# Reading side-chain changes in a minibinder against an Immunity protein 45 domain-containing protein

The target is a bacterial Immunity protein 45 domain-containing protein.

Target sequence: MTSILQPLLELTDDALGHGTVFRFPGVWPHEAMVDLMLFDNPDERHPHGFMVCTGQKAGLILVLLPPESRHPNLRGVRTEWLVSEWAHWIYPECPVGKVRVLRRYPAPIQVEM

Starting minibinder sequence: SAKEEFRETTKDLIDLVAEEGKVDIPEIKKILEKIEEPKSDDENLQNAYEGVVELKNNPNPVPFDVRTAASAVYNALQ

A model of the two together, with the target as the first chain:
């Protein structure tokens, strides 16, 4: 299944899992677009986190999420929690309505040498 | 050690990575005032401190600036 960029608010998924990419406009003077990736964390107090994927801050953990963010039955973060807590926990600089999602990171384009 | 001294002065900053969902900018400025340059030539510690200085000098920091600076300090102390 090809990865399709969809608005977060239009997703019907009950949980979003490891490798999900969240793309949204950044705030000047930073990058015009920001990608964050949701990852599994081996810590019961913080079972998931968001990592920065773009720009000079790429590779840094942005935030480790609290245990109530975890979906009780599925692997991943509760989508409803994420939407309601976006401004509090993730990125208040951008309203959640502007966030788009890729369920997996796109395969890199092979470059001829 | 210089690394442990830096860890102690940066503790409140790095706790923001996991301990609080909301970043309160006035409170951050108080936290930043306590952070001193590490007494070390260690490049990782010095680079992390440069990020703190950049944050101190930012007239309009946003939560992204604070969280990423905290994360860089956390990484340098590992």
């Amino acid at each position: 299944m090809t990865s399709i960029l969809q608005p977060l608010l239009e997703l019907t998924d009950d949980a979003l899992g490891h490798g999900t990419v969240f793309r949204f406009p950044g705030v000047w003077p930073h990058e015009a677009m920001v990608d964050l990736m949701l990852f599994d964390n081996p810590d019961e107090r913080h079972p998931h986190g968001f990592m920065v994927c773009t720009g000079q801050k790429a590779g840094l953990i942005l935030v480790l999420l609290p245990p109530e963010s975890r979906h009780p039955n599925l692997r991943g973060v509760r989508t409803e929690w994420l939407v309601s807590e976006w401004a509090h926990w993730i990125y208040p600089e951008c309203p959640v309505g502007k966030v788009r999602v890729l369920r997996r990171y796109p395969a890199p384009i092979q470059v001829e040498m | 050690s210089a690394k442990e001294e830096f860890r102690e002065t940066t503790k409140d900053l790095i706790d923001l990575v996991a301990e609080e969902g909301k970043v309160d900018i006035p409170e951050i400025k108080k936290i930043l005032e306590k952070i001193e340059e590490p007494k070390s030539d260690d490049e990782n510690l010095q680079n992390a401190y440069e990020g703190v200085v950049e944050l101190k000098n930012n007239p309009n920091p946003v939560p992204f600036d604070v969280r990423t600076a905290a994360s860089a300090v956390y990484n340098a102390l590992q």

All structures and binding outcomes here are computed predictions rather than measurements.

## 1. G21Y

Binder loop residue G21 grazes target H88 and W89. Is the G21Y variant predicted to bind more strongly?

Result: No, far more weakly, so the starting design remains the parent sequence. No reliable binding pose emerges. The loop may need glycine's flexibility or lack room for a ring.

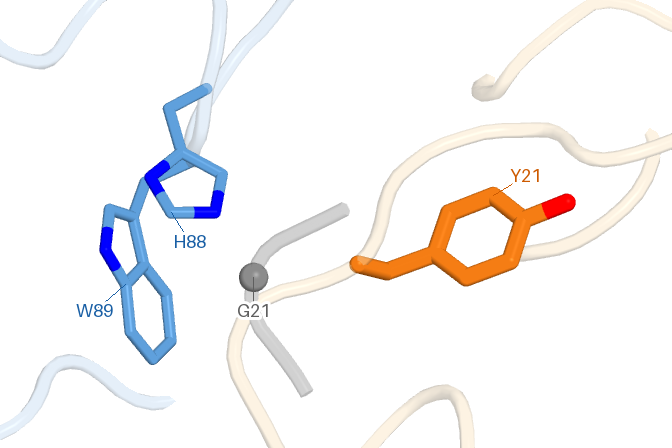
G21Y laid onto the parent's pose near target H88 and W89, with the old residue gray, the new one orange and target residues blue. Here and below, any dashes link polar atoms that lie close in one sampled model; the discussion ignores those that don't recur across predictions.

## 2. K22M

In the same binder loop, K22 rests against target H88. What does K22M do to predicted affinity?

Result: It leaves it about unchanged, and K22 stays. Methionine also lies against H88, while contacts elsewhere are both gained and lost. The positive charge seems dispensable.

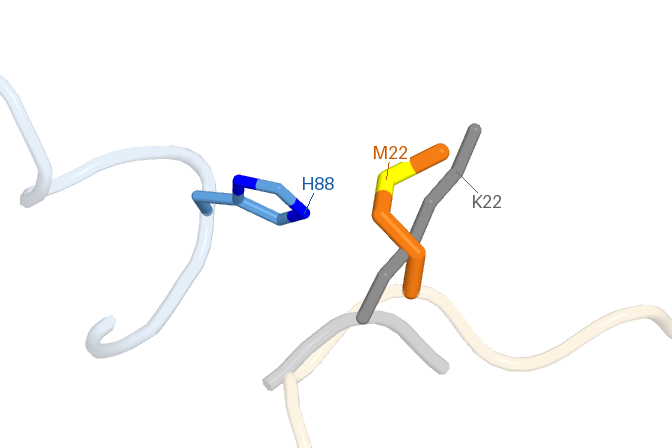
K22M beside target H88.

## 3. R67W

R67, in binder helix 4, lies against target strand residues L62 and V63. Is R67W predicted to improve on the parent sequence?

Result: No, it is a large step backward. The variant cannot be placed with confidence, perhaps because a rigid indole fits poorly where a flexible chain lay.

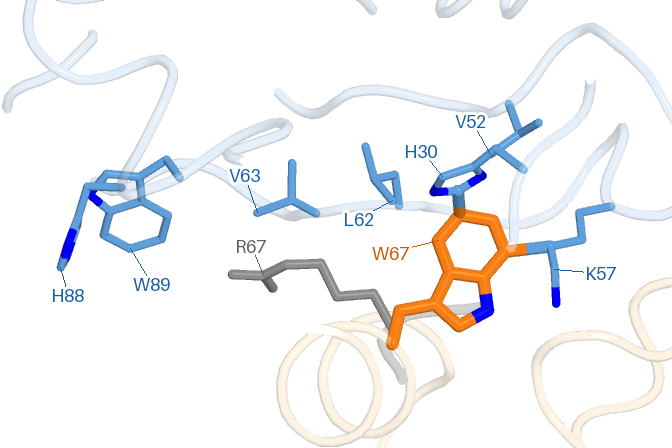
R67W with target H30, V52, K57, L62, V63, H88 and W89.

## 4. P63S

P63 begins binder helix 4 and contacts target loop residues P92 and E93. How does P63S look for binding?

Result: Very promising: predicted binding improves greatly, and P63S joins the parent sequence. Serine only brushes target I90, P92 and E93, but binder R67 gains a hydrogen bond to the target's W89 backbone and binder S71 meets target I61, though some other contacts go. Removing proline's constraint may let the helix settle better.

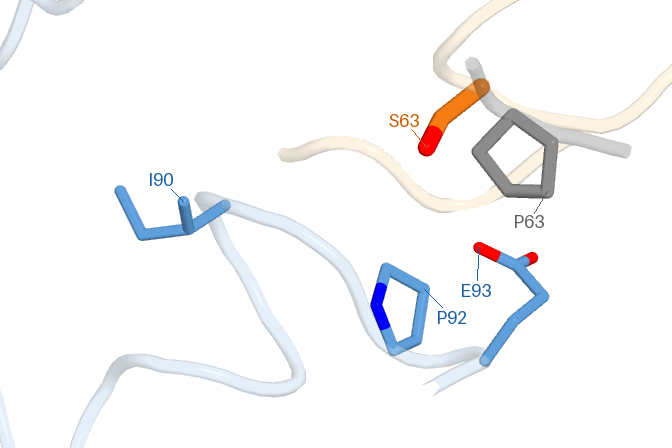
P63S near target I90, P92 and E93.

## 5. F64N

F64, in binder helix 4, nestles among target H30, V52, K57, L62 and Y91. Is the F64N variant expected to be a stronger binder?

Result: No, a far weaker one. The binder adopts a different pose, with asparagine touching target P92 and hydrogen-bonding to the H88 backbone. A small polar amide probably cannot satisfy the largely nonpolar pocket.

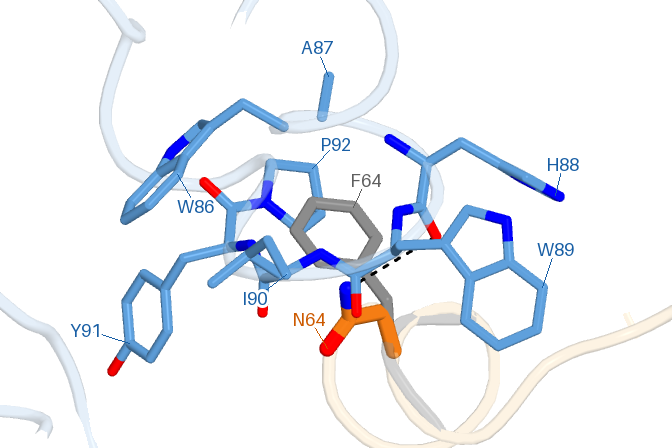
F64N near target H88, W89, Y91 and P92, with the old binder laid onto the new pose.

## 6. R67I

Binder R67 now hydrogen-bonds to the target's W89 backbone while touching L62 and V63. What does R67I do to modelled affinity?

Result: It lowers it sharply, leaving no dependable pose. Isoleucine is short, branched and unable to donate a side-chain hydrogen bond, so it likely cannot anchor the helix to this target loop.

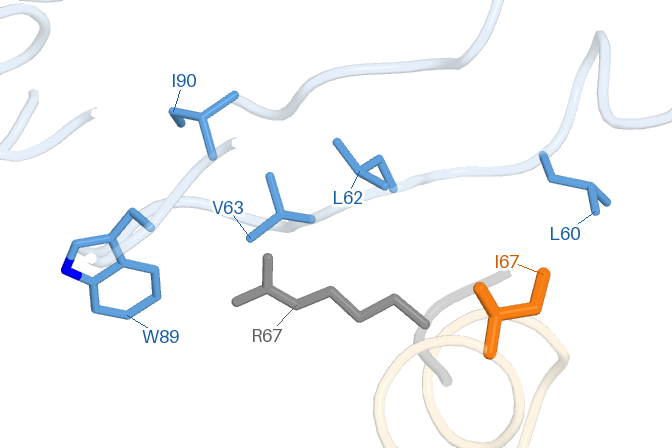
R67I with target L60, L62, V63, W89 and I90.

## 7. A18V

A18, in binder helix 1, sits against target H46. Is A18V a predicted improvement on the parent sequence?

Result: Yes, an improvement, and it is carried forward. Valine only skims target H46, L64 and W89, but hydrogen bonds appear from binder E19 to target H46 and from binder Y74 to target D43. The benefit may be indirect, through a shift in how the helices sit.

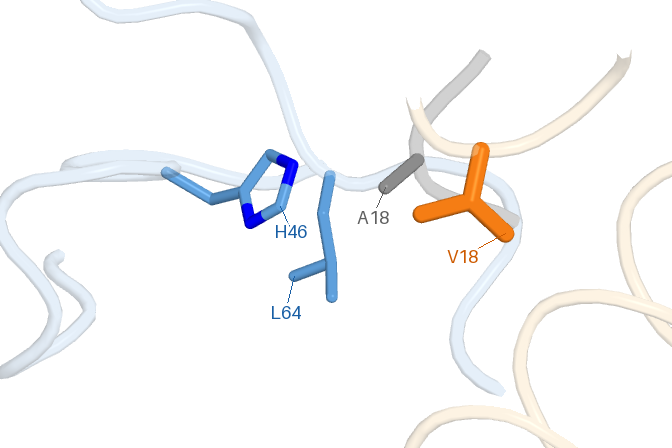
A18V beside target H46 and L64.

## 8. R67K

In the updated parent sequence, R67 touches target L62 and W89 and hydrogen-bonds to the backbone of H88, W89 and I90. How does R67K look for binding?

Result: Unremarkable, with predicted binding about the same, so arginine stays. Lysine keeps the L62 contact and the W89 bond. A long, flexible, positively charged donor appears to be enough.

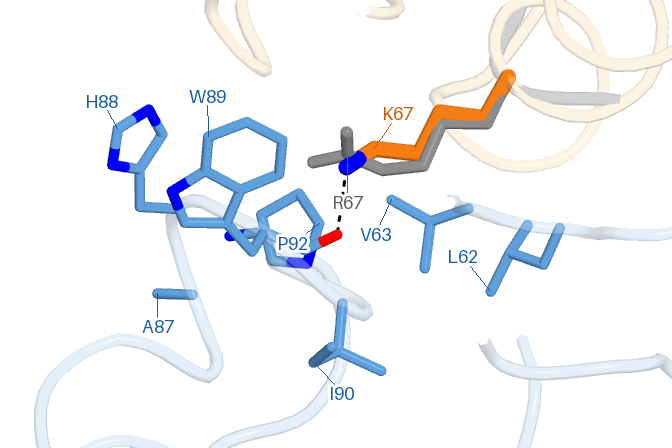
R67K with target L62, H88, W89 and I90.

## 9. D65E

D65, in binder helix 4, forms a hydrogen bond with target H30 and a salt bridge with K57. Is the D65E variant predicted to bind more tightly?

Result: No, it is weaker. Glutamate bonds to and leans on H30, but the salt bridge is gone, and binder F64 loses touch with target H30 and L36. The extra methylene probably misplaces the charge.

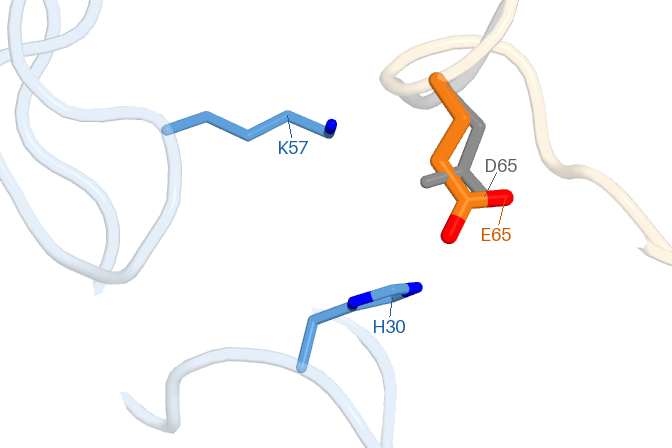
D65E with target H30 and K57.

## 10. V62D

V62, in the binder loop before helix 4, touches target V27. What does V62D do to computed affinity?

Result: It leaves it roughly level, and valine is retained. Aspartate hydrogen-bonds to target H30 and Y91 but sits near the negative E93, while binder D65 loses its own bond to target H30. The gains and costs plausibly cancel.

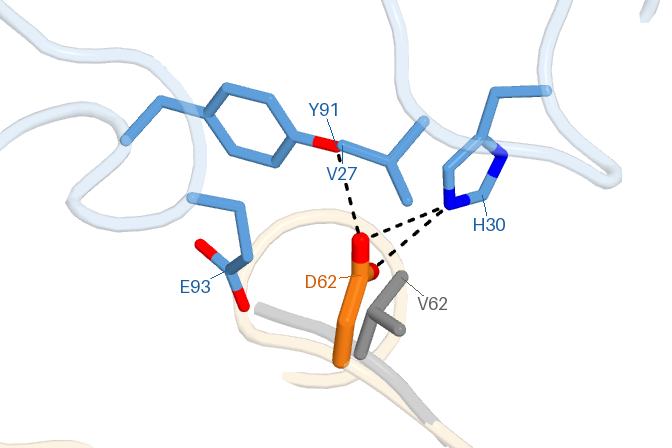
V62D among target V27, H30, Y91 and E93.

## 11. R67Y

Binder R67 reaches past target L62 to the backbone of the H88–I90 turn. Is R67Y expected to improve on the parent sequence?

Result: No, it is a major setback. Tyrosine contacts target L62, V63, W89 and I90 but hydrogen-bonds only to the H88 backbone. Added packing apparently cannot replace the positive charge and W89 bond that arginine and lysine share.

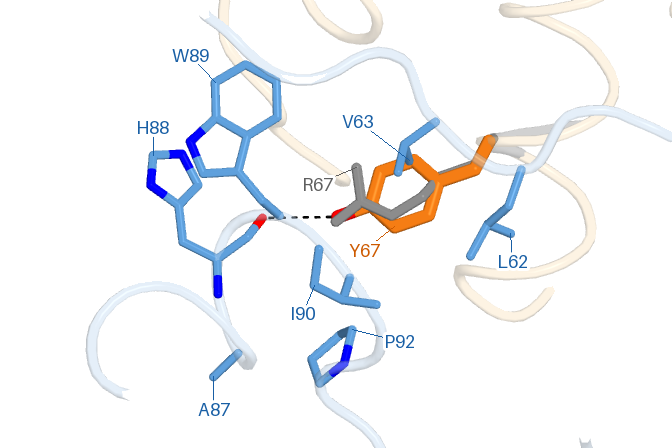
R67Y with target L62, V63, H88, W89 and I90.

## 12. Y74I

Y74, in binder helix 4, lies against target H46 and L64 and hydrogen-bonds to D43 and H46. How does Y74I look for binding?

Result: Very poor; predicted binding deteriorates greatly. Isoleucine scarcely reaches L64, and a new bond from binder S71 to the target's I61 backbone does not compensate. Tyrosine's reach and flat ring likely matter.

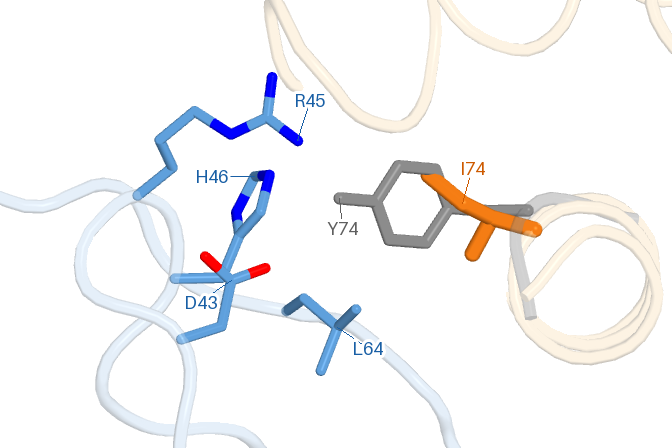
Y74I near target D43, R45, H46 and L64.

## 13. S71D

S71, in binder helix 4, touches target I61 and hydrogen-bonds to the L62 backbone. Is S71D modelled as a stronger binder?

Result: No, as a much weaker one. Aspartate keeps the I61 contact but loses the bond, and binder F64 and R67 also shed contacts. A carboxylate cannot donate as a hydroxyl does, and burying its charge against the strand is probably costly.

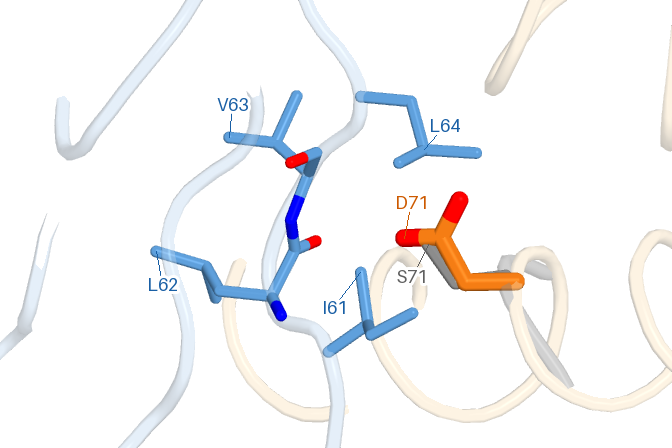
S71D beside target I61, L62, V63 and L64.

## 14. Y74Q

Binder Y74 spans target D43, H46 and L64 with its ring and hydroxyl. What does Y74Q do to predicted affinity?

Result: It lowers it. Glutamine finds no lasting contact, and binder E19 loses its bond to target H46. Polarity alone seems insufficient here, as does isoleucine's nonpolar bulk.

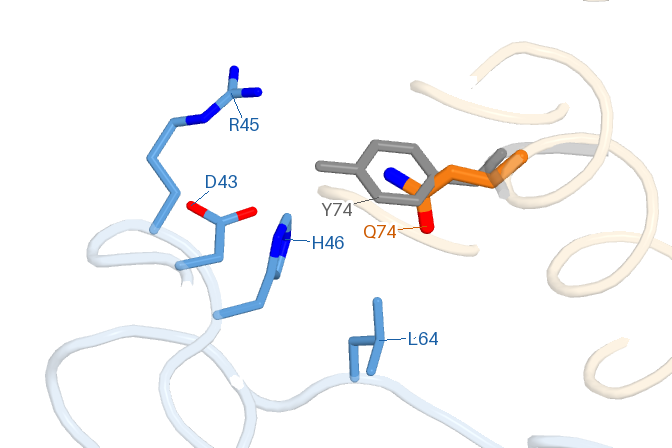
Y74Q near target D43, R45, H46 and L64.

## 15. E20D

E20, in binder helix 1, hydrogen-bonds through its backbone to target H88. Is E20D predicted to be an advance on the parent sequence?

Result: No, the two are roughly equal, and E20 stays. The bond persists, although binder Y74 loses its bond to target H46. A main-chain contact presumably depends little on side-chain length.

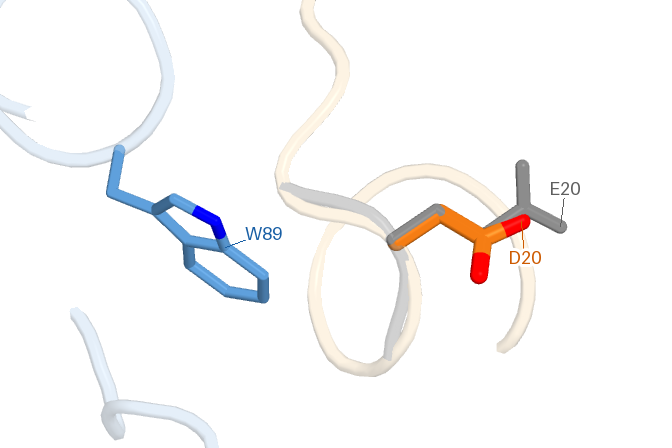
E20D near target W89.

## 16. F64W

Binder F64 now fills a pocket lined by target H30, V34, L36, V52, K57, L62 and Y91. How does F64W look for binding?

Result: Poor; computed binding declines. Tryptophan touches the same residues, but binder D65, R67 and Y74 lose hydrogen bonds to target H30, I90 and H46, respectively. The larger ring may nudge helix 4 out of position.

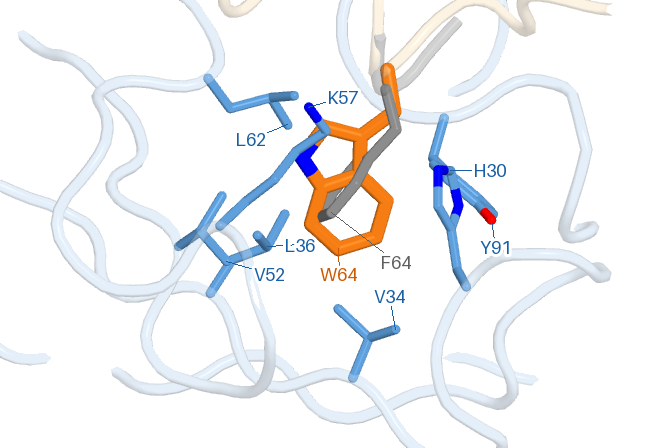
F64W among target H30, V34, L36, V52, K57, L62 and Y91.

## 17. R67W

With P63S and A18V in place, binder R67 touches target L62 and W89 and bonds to the H88–I90 backbone. Is R67W predicted to bind more strongly in this setting?

Result: No, far more weakly. Tryptophan spreads over target L62, V63 and H88 through P92 but makes none of arginine's hydrogen bonds. Broad contact seems no substitute for a charged donor facing backbone carbonyls.

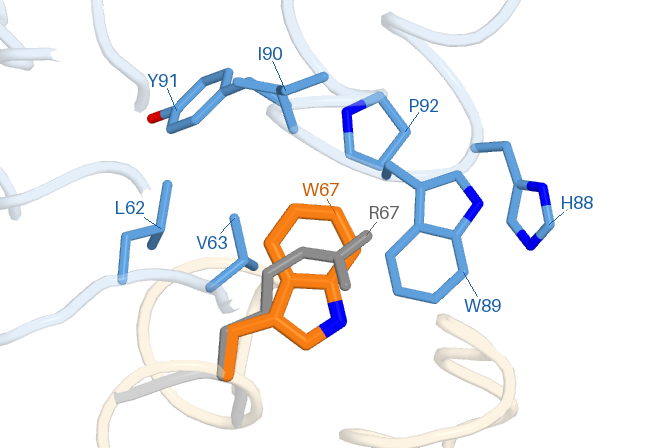
R67W with target L62, V63 and H88 through P92.

## 18. F64M

The rigid ring of binder F64 contacts target H30, V34 and L36 as well as V52, K57, L62 and Y91. What does F64M do to expected affinity?

Result: It raises it, and the change is kept. Methionine retains only V52, K57, L62 and Y91, so the contacts alone do not explain the gain. A flexible nonpolar chain may fit with less strain.

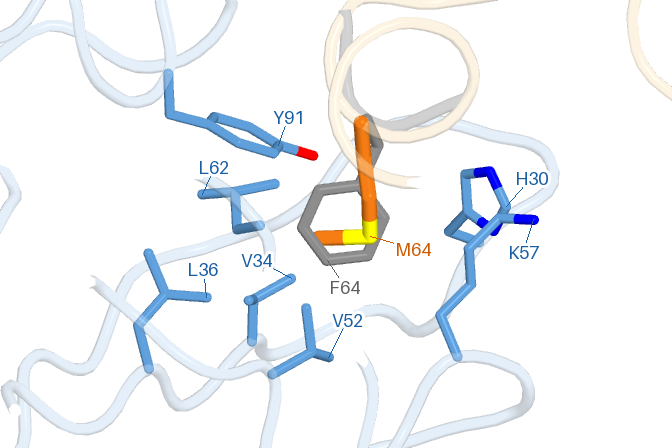
F64M among target H30, V34, L36, V52, K57, L62 and Y91.

## What the predictions favor

The best variant is A18V+P63S+F64M, with a confidently modelled interface and far better predicted binding than the start.

Final sequence: SAKEEFRETTKDLIDLVVEEGKVDIPEIKKILEKIEEPKSDDENLQNAYEGVVELKNNPNPVSMDVRTAASAVYNALQ

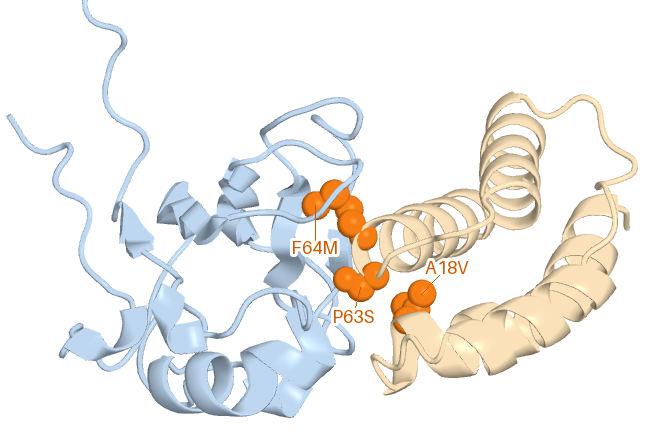
The final complex, with the target pale blue, the binder pale orange and the A18V+P63S+F64M side chains as orange spheres.

Binder helix 4 carries most of the interface. At position 64, the predictions favor a medium-sized nonpolar side chain against target V52, K57, L62 and Y91, with methionine ahead of phenylalanine. At 67 they favor arginine or lysine reaching the target's W89 backbone. They also prefer binder D65 beside target H30 and K57, binder S71 against the target's L62 backbone, and binder Y74 over target H46 and L64.

Around this core, binder S63 and V18 help, possibly by letting other residues engage, and in the final model S63 also hydrogen-bonds to target E93. Binder positions 20, 22 and 62 tolerate the changes tried.

On the binder, the predictions disfavor tyrosine at 21, asparagine or tryptophan at 64, a longer acid at 65, aromatic residues or isoleucine at 67, aspartate at 71, and loss of the tyrosine at 74.